# Reading a nanobody interface with SdhE, substitution by substitution

The target is the FAD assembly factor SdhE from Maricaulaceae.

Target sequence: MSDNPFSDPNTPIDPQDRLKRLTFRAWRRGFKEADLIMGRFADTKLYSLSAEEVDEFERLLDAPDTEVYGWICGTIETPPNYEGPVLDALKAFDFEALADQGDGPSS

Starting nanobody, numbered sequentially along the chain: QVQLVESGGALVQPGGSLRLSCAASGFSISKGNLRWYRQAPGKEREWVAGMASSGRYTSYEDSVKGRFTISRDDARNTVYLQMNSLKPEDTAVYYCNVVRGGRYWGQGTQVTVSS

Folding the sequences together gives this model.
């Protein structure tokens, strides 16, 4: 019977296990556009981030989704304490181009 | 009236270089997220490169990494795409895109890589 890191309290948290949990959280935001941006970022970039960048991503997932989306889209000015390389990466990639909901049917 | 105008597309031989420009008017690009896309005949438009509004972060689609460089000149209100080591598969109409409260697109400039 293989290890189940989620059910074994004596096993240290595997760094990849943390990333799997963050990926799960990234896909379960408060609305579809945030799901796609954060989830696609996690699927494609999370495993290449430094430890400090993973911490930044986690902090962004803790922030209100509508604020984070507004920072990424430029409708809300980014607070200085949330600026960082992960947020910059989210701004540079067009994860919305992978979603047919973002720009297609509305003006 | 917001406008983006791409230029610099040309016919070039494989291995050649081009520099695309995207001049913006009616708004300042210094606060926008800057992106380049391309669309080959019969294919969907695809993201190629991006630069975050901070100006410190750039990213590239895997097939262009190390060959293409996005940059900007805030004084000229212009975005650039330096394209080196061009391949026939880079043939496409290239579009610049700015995200700042909304999405703004240019009309595109044709790049053709052919011997």
């Amino acid at each position: 019977m293989s290890d189940n890191p989620f059910s074994d309290p004596n096993t240290p948290i595997d760094p990849q296990d943390r990333l799997k949990r963050l990926t799960f959280r990234a896909w379960r935001r408060g609305f579809k556009e945030a799901d796609l941006i954060m989830g696609r970022f996690a699927d494609t970039k999370l495993y290449s981030l430094s430890a400090e960048e993973v911490d930044e991503f986690e902090r962004l997932l803790d922030a209100p989704d509508t604020e984070v989306y507004g920072w990424i889209c430029g409708t809300i000015e980014t607070p200085p304490n949330y600026e960082g390389p992960v947020l910059d990466a989210l701004k540079a990639f067009d994860f919305e181009a992978l979603a047919d909901q973002g720009d297609g049917p509305s003006s | 009236q917001v406008q983006l105008v791409e230029s610099g597309g040309a016919l070039v031989q494989p291995g050649g270089s081009l520099r695309l420009s995207c001049a913006a008017s009616g708004f300042s690009i210094s606060k926008g997220n800057l992106r380049w896309y391309r669309q080959a005949p019969g294919k969907e438009r695809e993201w190629v490169a991006g630069m975050a509004s901070s100006g410190r972060y750039t990213s590239y689609e895997d097939s262009v990494k190390g060959r293409f460089t996005i940059s900007r000149d805030d004084a000229r209100n212009t975005v650039y795409l330096q394209m080196n080591s061009l391949k026939p598969e880079d043939t496409a109409v290239y579009y610049c895109n700015v995200v700042r409260g909304g999405r703004y697109w240019g009309q595109g400039t044709q790049v053709t890589v052919s011997s």

All structures here are computed, and every effect reported rests on a model's assessment of the interface, not on measurement.

## Step 1: Ser28Thr and Val99Ile

Set against the starting design, our initial template, the variant with Ser28Thr and Val99Ile is predicted to underperform. The binder's Ser28, in CDR1, has no consistent contact, while Val99, in CDR3, rests against target Cys73. Each substitution adds only a methyl group, yet the model cannot place the variant with confidence. The old contacts offer no clear explanation, and the template stays.

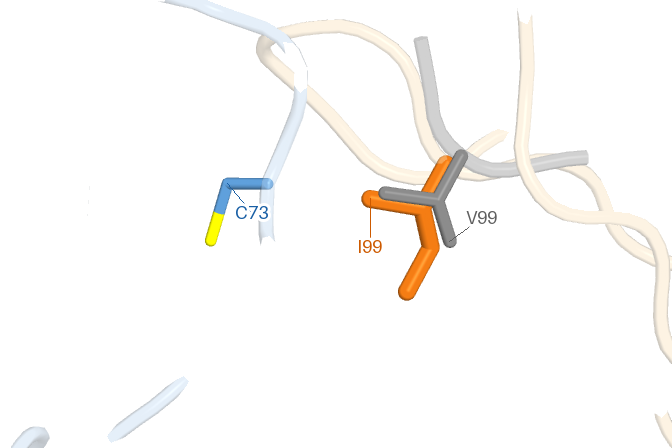
Val99Ile beside target Cys73, with the variant overlaid on the template's pose, the old side chain in gray, the new one in orange and target residues in blue. In every panel, a dashed line is a polar contact in that particular model; the text counts only contacts that most of the models share.

## Step 2: Asn33Leu and Ala52Gly

Carrying Asn33Leu and Ala52Gly, the binder is predicted to interact more weakly than the template. Its Asn33, in CDR1, hydrogen-bonds to the backbone of target Ile72 and leans on Lys91; its Ala52, in CDR2, touches target Asp88. No reliable pose emerges, but leucine cannot make that side-chain hydrogen bond and glycine lacks the methyl, so either loss could matter.

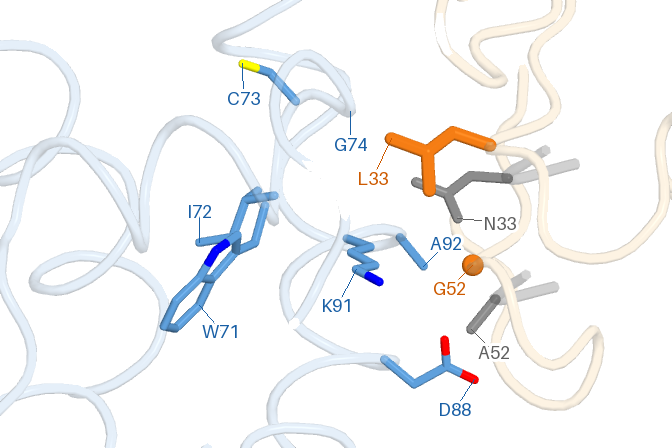
Asn33Leu and Ala52Gly near target Ile72, Asp88 and Lys91.

## Step 3: Met51Ile and Gly101Phe

Met51Ile with Gly101Phe merits a look, as the pair greatly impairs predicted binding. The binder's Met51 only grazes target Ala92, whereas its Gly101 makes a main-chain hydrogen bond with the backbone of target Cys73. A phenyl ring might crowd that close approach, though with the variant's placement uncertain this is only an inference.

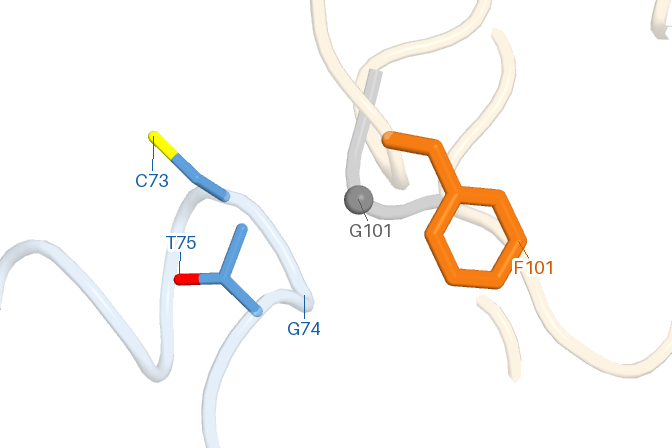
Gly101Phe beside target Cys73, Gly74 and Thr75.

## Step 4: Met51Pro and Tyr57Phe

Applied to this binder, Met51Pro and Tyr57Phe are predicted to be highly detrimental, and the pose becomes unreliable. The binder's Tyr57, in CDR2, lies across the helical target residues Asp88, Ala89 and Ala92. Phenylalanine keeps the ring and drops only the hydroxyl. Proline removes a backbone NH and could distort the start of CDR2, which makes it a plausible but unproven cause.

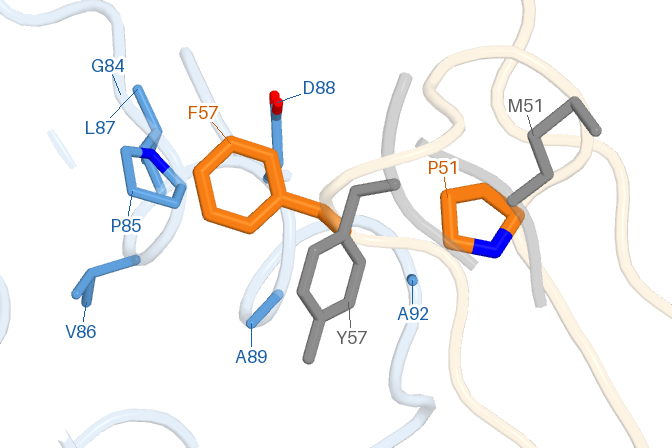
Met51Pro and Tyr57Phe near target Asp88, Ala89 and Ala92, overlaid on the template's pose.

## Step 5: Asn33Pro and Arg103Tyr

Once Asn33Pro and Arg103Tyr are made, the binder is expected to grip far more loosely than the template. Its Arg103, in CDR3, forms salt bridges with the target's Asp94, Glu96 and Asp103. Tyrosine has no charge to offer that acidic cluster, and proline cannot replace the asparagine's hydrogen bond to target Ile72. The model settles on no pose, and the effects cannot be separated.

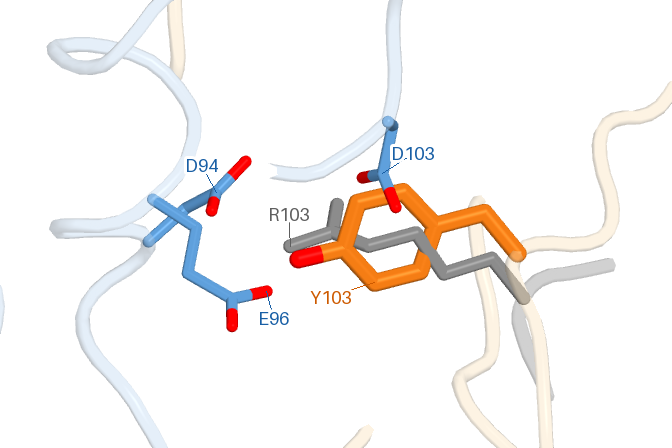
Arg103Tyr near target Asp94, Glu96 and Asp103, overlaid on the template's pose.

## Step 6: Asn33Asp and Ala52Tyr

The combination of Asn33Asp and Ala52Tyr falls far short of the template in predicted binding, with no dependable pose. Aspartate has the shape of asparagine but lacks the amide NH₂ that can donate to the backbone of target Ile72. Tyrosine, meanwhile, puts a large ring where a methyl already reaches target Asp88. A lost donor and crowding are both reasonable readings.

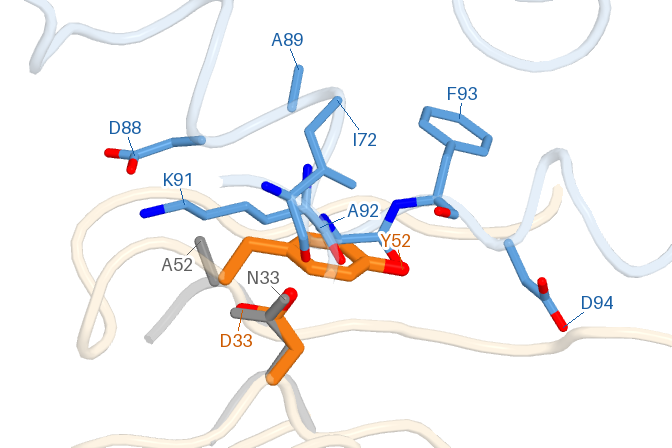
Asn33Asp and Ala52Tyr among target Ile72, Asp88, Lys91 and Ala92.

## Step 7: Asn33Leu and Ser53Gly

With Asn33Leu and Ser53Gly, the modelled interaction is much weaker than the template's, and the binder cannot be placed securely. Its Ser53 only brushes target Lys91, so glycine gives up little contact, although it may loosen CDR2. Leucine, proline and aspartate at binder position 33 all lack asparagine's side-chain donor. That suggests the bond to target Ile72 matters, even though each came with a second substitution.

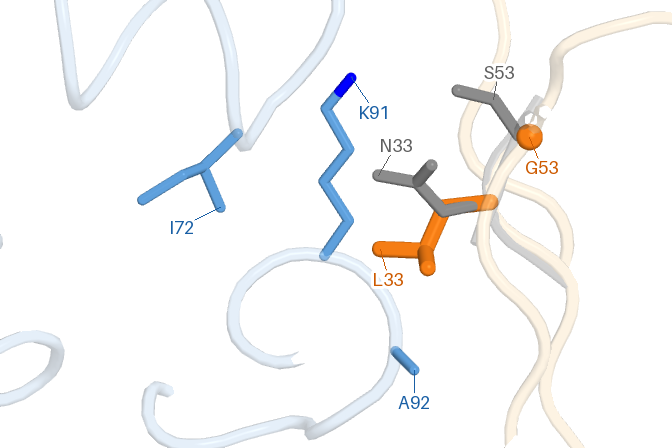
Asn33Leu and Ser53Gly near target Ile72, Lys91 and Ala92.

## Step 8: Gly50Leu and Ser53Asn

Gly50Leu with Ser53Asn deserves attention because it impairs predicted binding. The binder's Gly50 sits just within reach of target Ala92, where a leucine may not fit. Asparagine at position 53 offers only a neutral amide to target Lys91. Without a trustworthy pose neither idea can be checked, and the starting design remains the template.

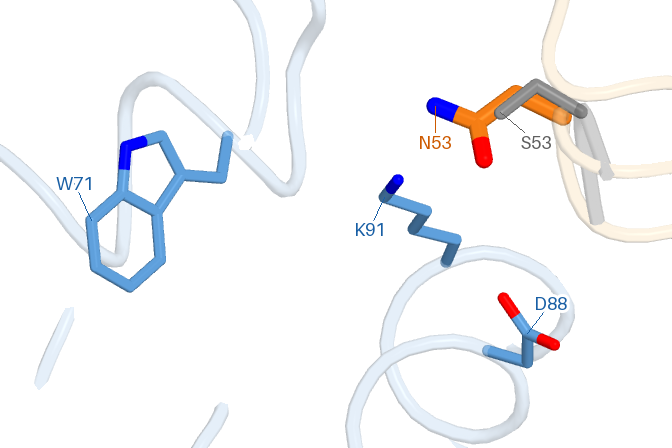
Ser53Asn near target Trp71, Asp88 and Lys91.

## Step 9: Ser53Asp and Val99Tyr

In this binder, Ser53Asp and Val99Tyr are predicted to be beneficial. Where serine hardly met target Lys91, the binder's Asp53 now lies against it and forms a salt bridge, although it also comes near the like charge of target Asp88. The binder's Tyr99 keeps valine's contact with target Cys73 and reaches further to hydrogen-bond with Tyr69.

Either addition could account for the gain. Both substitutions go forward in the new template.

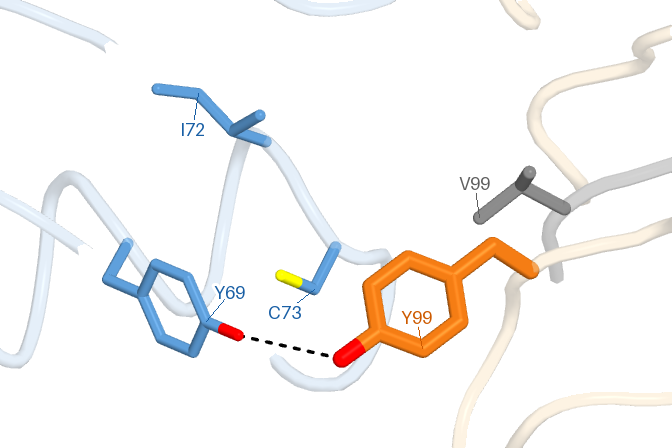
Val99Tyr beside target Tyr69, Ile72 and Cys73.

## Step 10: Tyr99Trp and Arg103His

Once Tyr99Trp and Arg103His are in place, the binder is expected to hold the target far more tightly than the template does. Its Trp99 gives up the hydrogen bond to target Tyr69 but nestles against Ile37, Tyr69, Ile72 and Cys73, a largely hydrophobic patch well suited to a broad indole. Its His103 only skims target Glu96, where arginine had a salt bridge. Elsewhere, the binder's Arg35 gains a hydrogen bond to the backbone of target Phe93, and its Arg100 settles against target Gly74.

The wider nonpolar contact is the likeliest source of the gain, though tryptophan is not tested alone. This variant becomes the template.

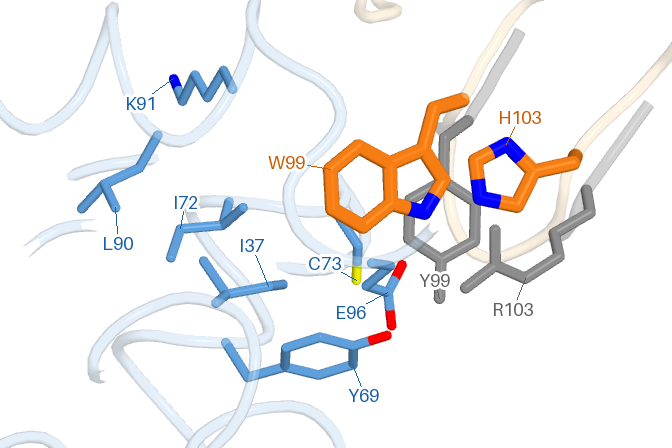
Tyr99Trp and Arg103His with target Ile37, Tyr69, Ile72, Cys73 and Glu96.

## Step 11: Ser54Arg and Tyr57Lys

Measured against the new template in the model, Ser54Arg with Tyr57Lys is predicted to underperform badly. The binder's Ser54 hydrogen-bonds to target Asp88, and its Tyr57 covers Asp88, Ala89 and Ala92. Positive charges might seem a good match for that aspartate, but no convincing pose results. Long, flexible side chains may be poor replacements for a short hydroxyl and a flat ring.

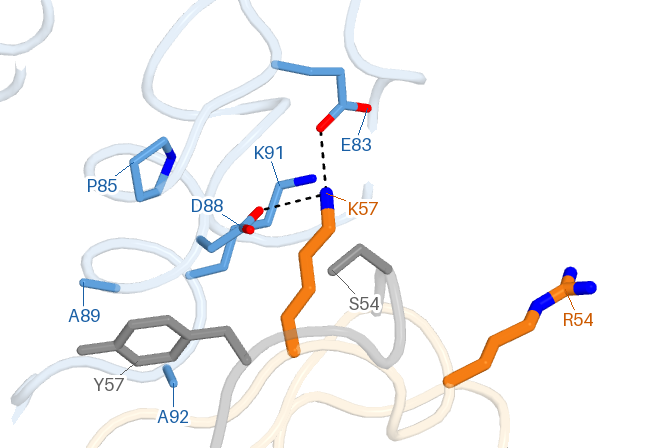
Ser54Arg and Tyr57Lys near target Glu83, Asp88, Ala89 and Ala92.

## Step 12: Asp53Ala and Tyr57Ser

Carrying Asp53Ala and Tyr57Ser, the binder forms a weaker predicted interaction than the template. Alanine loses the salt bridge to target Lys91 and finds no lasting contact. Serine still touches target Asp88 but no longer reaches Ala89 or Ala92.

The neighbors adjust: the binder's Arg56 pairs with target Asp88, and its Ser59 meets target Ala92. However, its Arg35 loses hydrogen bonds to the backbone of target Lys91 and Phe93, and its Arg100 leaves target Gly74. The new contacts apparently do not cover the losses.

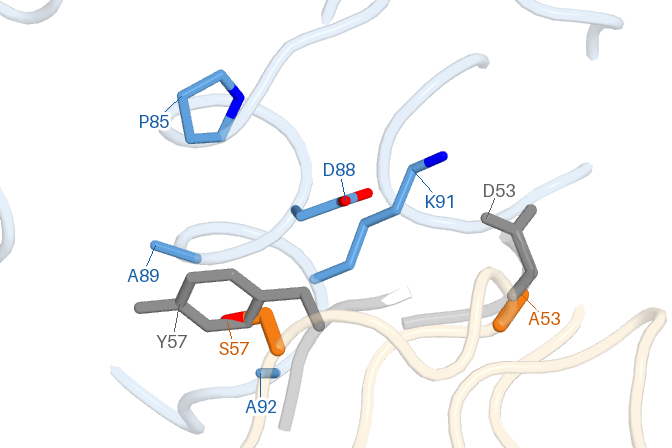
Asp53Ala and Tyr57Ser near target Asp88, Ala89, Lys91 and Ala92.

## Step 13: Asp53Ser and Trp99His

Asp53Ser with Trp99His is worth examining, since it sharply impairs predicted binding. Serine at binder position 53 trades the salt bridge for a glancing contact with target Lys91. Histidine at 99 keeps target Cys73 but loses Ile37, Tyr69 and Ile72, and the binder's Arg35 lets go of the target's Phe93 backbone. A small, polar ring seems unable to cover the hydrophobic patch, although the lost charge pair may share the responsibility.

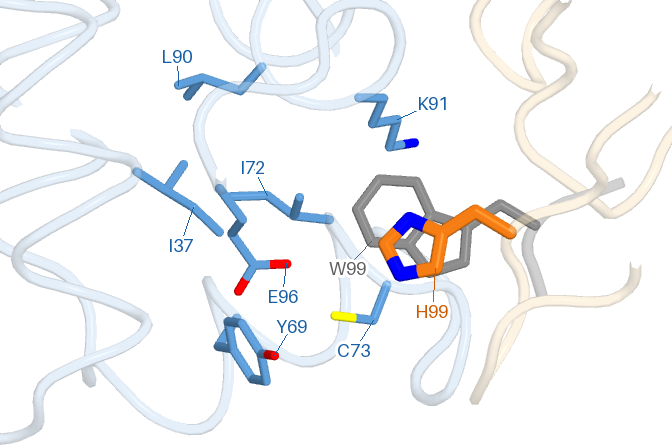
Trp99His near target Ile37, Tyr69, Ile72 and Cys73.

## Step 14: Arg35His and Arg100Asn

Applied to the template, Arg35His and Arg100Asn are predicted to be severely detrimental. The binder's Arg35, in CDR1, hydrogen-bonds to the backbone of target Lys91, Ala92 and Phe93 and forms a salt bridge with Asp94. Histidine is shorter and mostly neutral, so it is unlikely to sustain that network. The binder's Arg100 has only its contact with target Gly74 to lose. With the pose unresolved, position 35 is the likelier cause, but no more than that.

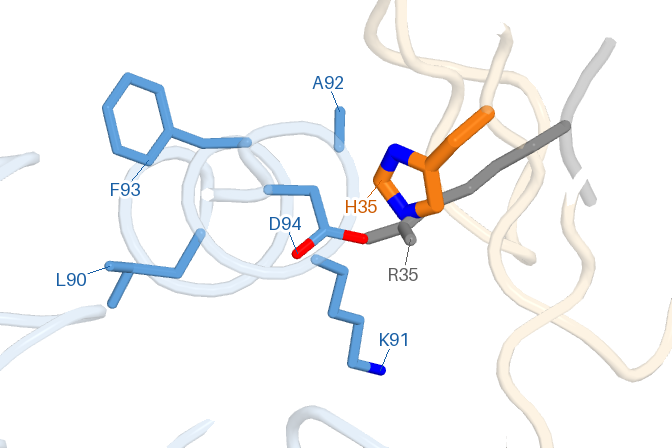
Arg35His beside target Lys91, Ala92, Phe93 and Asp94.

## Step 15: Gly50Phe and Ser54Asn

Once Gly50Phe and Ser54Asn are made, the computed grip is far looser than the template's, and the model finds no firm placement. Phenylalanine adds still more bulk than leucine where the binder's glycine approaches target Ala92. Asparagine can hydrogen-bond, but its extra length may not reproduce the fit of the binder's Ser54 against target Asp88.

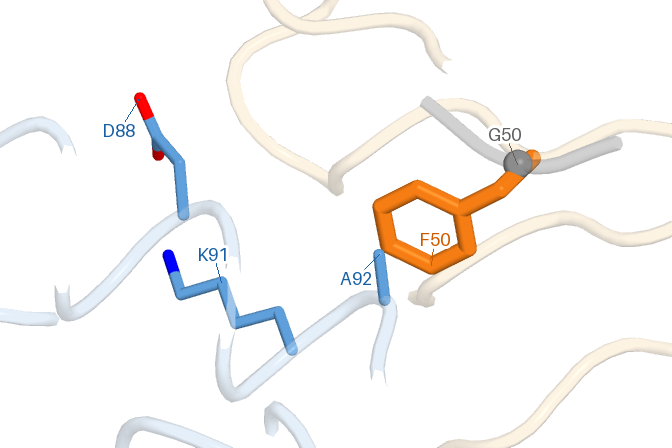
Gly50Phe near target Asp88, Lys91 and Ala92.

## Step 16: Arg35Tyr and Gly101Val

The pairing of Arg35Tyr and Gly101Val is predicted to underperform the template. The binder's Tyr35 keeps a hydrogen bond to the backbone of target Lys91 and touches Ala92 and Phe95, but loses the other backbone bonds and the salt bridge to Asp94. Its Val101 preserves the main-chain bond to target Cys73 and adds contact with Thr75, so glycine is not essential for that bond.

The binder's Tyr37 picks up target Phe95 and Glu96, while its Trp47 and Arg100 lose target Phe93 and Gly74, respectively. The added contacts seem a poor exchange for the arginine's polar network.

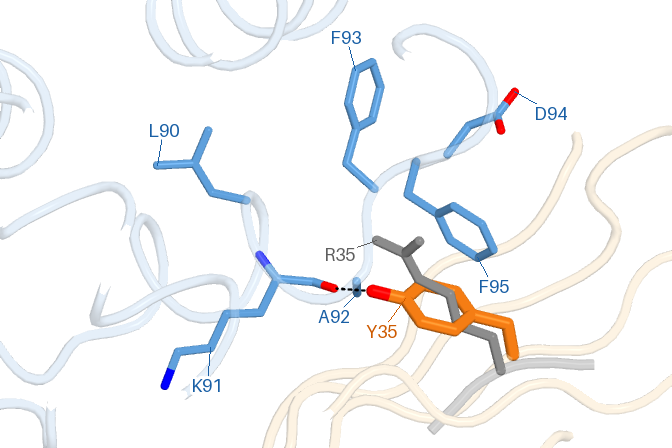
Arg35Tyr among target Lys91, Ala92, Phe93, Asp94 and Phe95.

## Step 17: Gly50Trp and Arg56Leu

With Gly50Trp and Arg56Leu, the predicted interaction is much weaker than the template's, and no credible pose is found. Leucine cannot keep the salt bridge between the binder's Arg56 and target Glu83. Tryptophan at binder position 50 follows leucine and phenylalanine into a poorer variant, which suggests little room beside target Ala92, though none of them is tried alone.

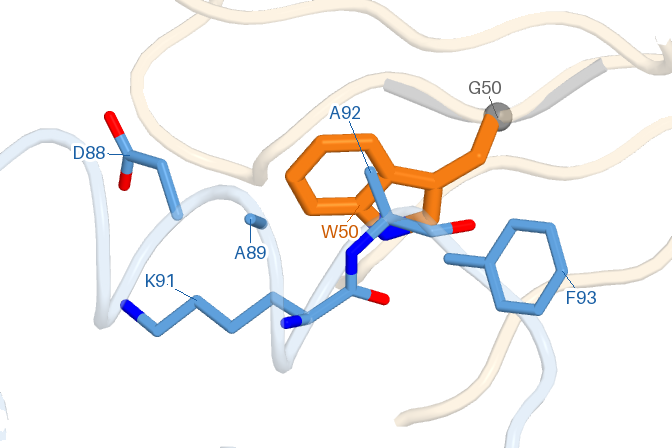
Gly50Trp near target Asp88, Lys91, Ala92 and Phe93, overlaid on the template's pose.

## The final design and what SdhE asks of a binder

The best design is the template from step 10, which differs from the start by Ser53Asp, Val99Trp and Arg103His. It is predicted to bind far better than the starting nanobody, and its modelled interface is moderately confident.

Final sequence: QVQLVESGGALVQPGGSLRLSCAASGFSISKGNLRWYRQAPGKEREWVAGMADSGRYTSYEDSVKGRFTISRDDARNTVYLQMNSLKPEDTAVYYCNVWRGGHYWGQGTQVTVSS

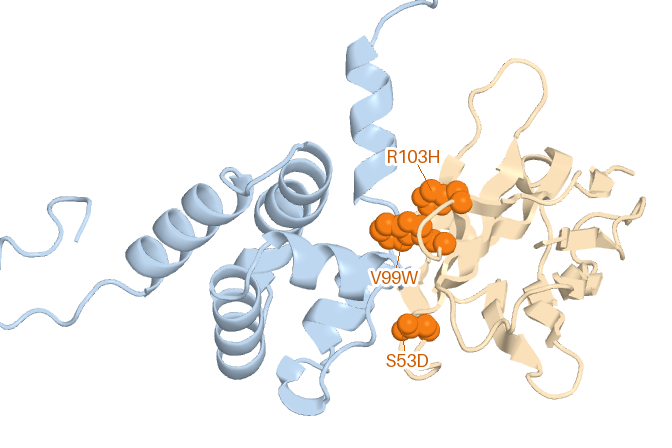
The final complex, with the target in pale blue, the binder in pale orange and the side chains that differ from the start as orange spheres.

The predictions favor a large aromatic at binder position 99, preferably tryptophan, against target Ile37, Tyr69, Ile72 and Cys73. Beside it, they favor keeping the binder's Asn33 as a donor to the target's Ile72 backbone, and the main chain of Gly101 paired with target Cys73. Arginine at binder position 35 suits the target backbone from Lys91 to Phe93 and the charge of Asp94. The framework residues Tyr37 and Trp47 of the binder support that region, though neither is varied here.

In CDR2, the preferred set is aspartate at 53 for target Lys91, serine at 54 for target Asp88, arginine at 56 for target Glu83, and tyrosine at 57 over target Asp88, Ala89 and Ala92. A salt bridge from binder position 103 appears dispensable, at least alongside Trp99.

The predictions disfavor bulk at binder position 50, a small or merely aliphatic side chain at 99, proline at 33 or 51, and the loss of the donors at 33 and 35. Since every substitution is made as one of a pair, these preferences are inferred from patterns across the modelled variants.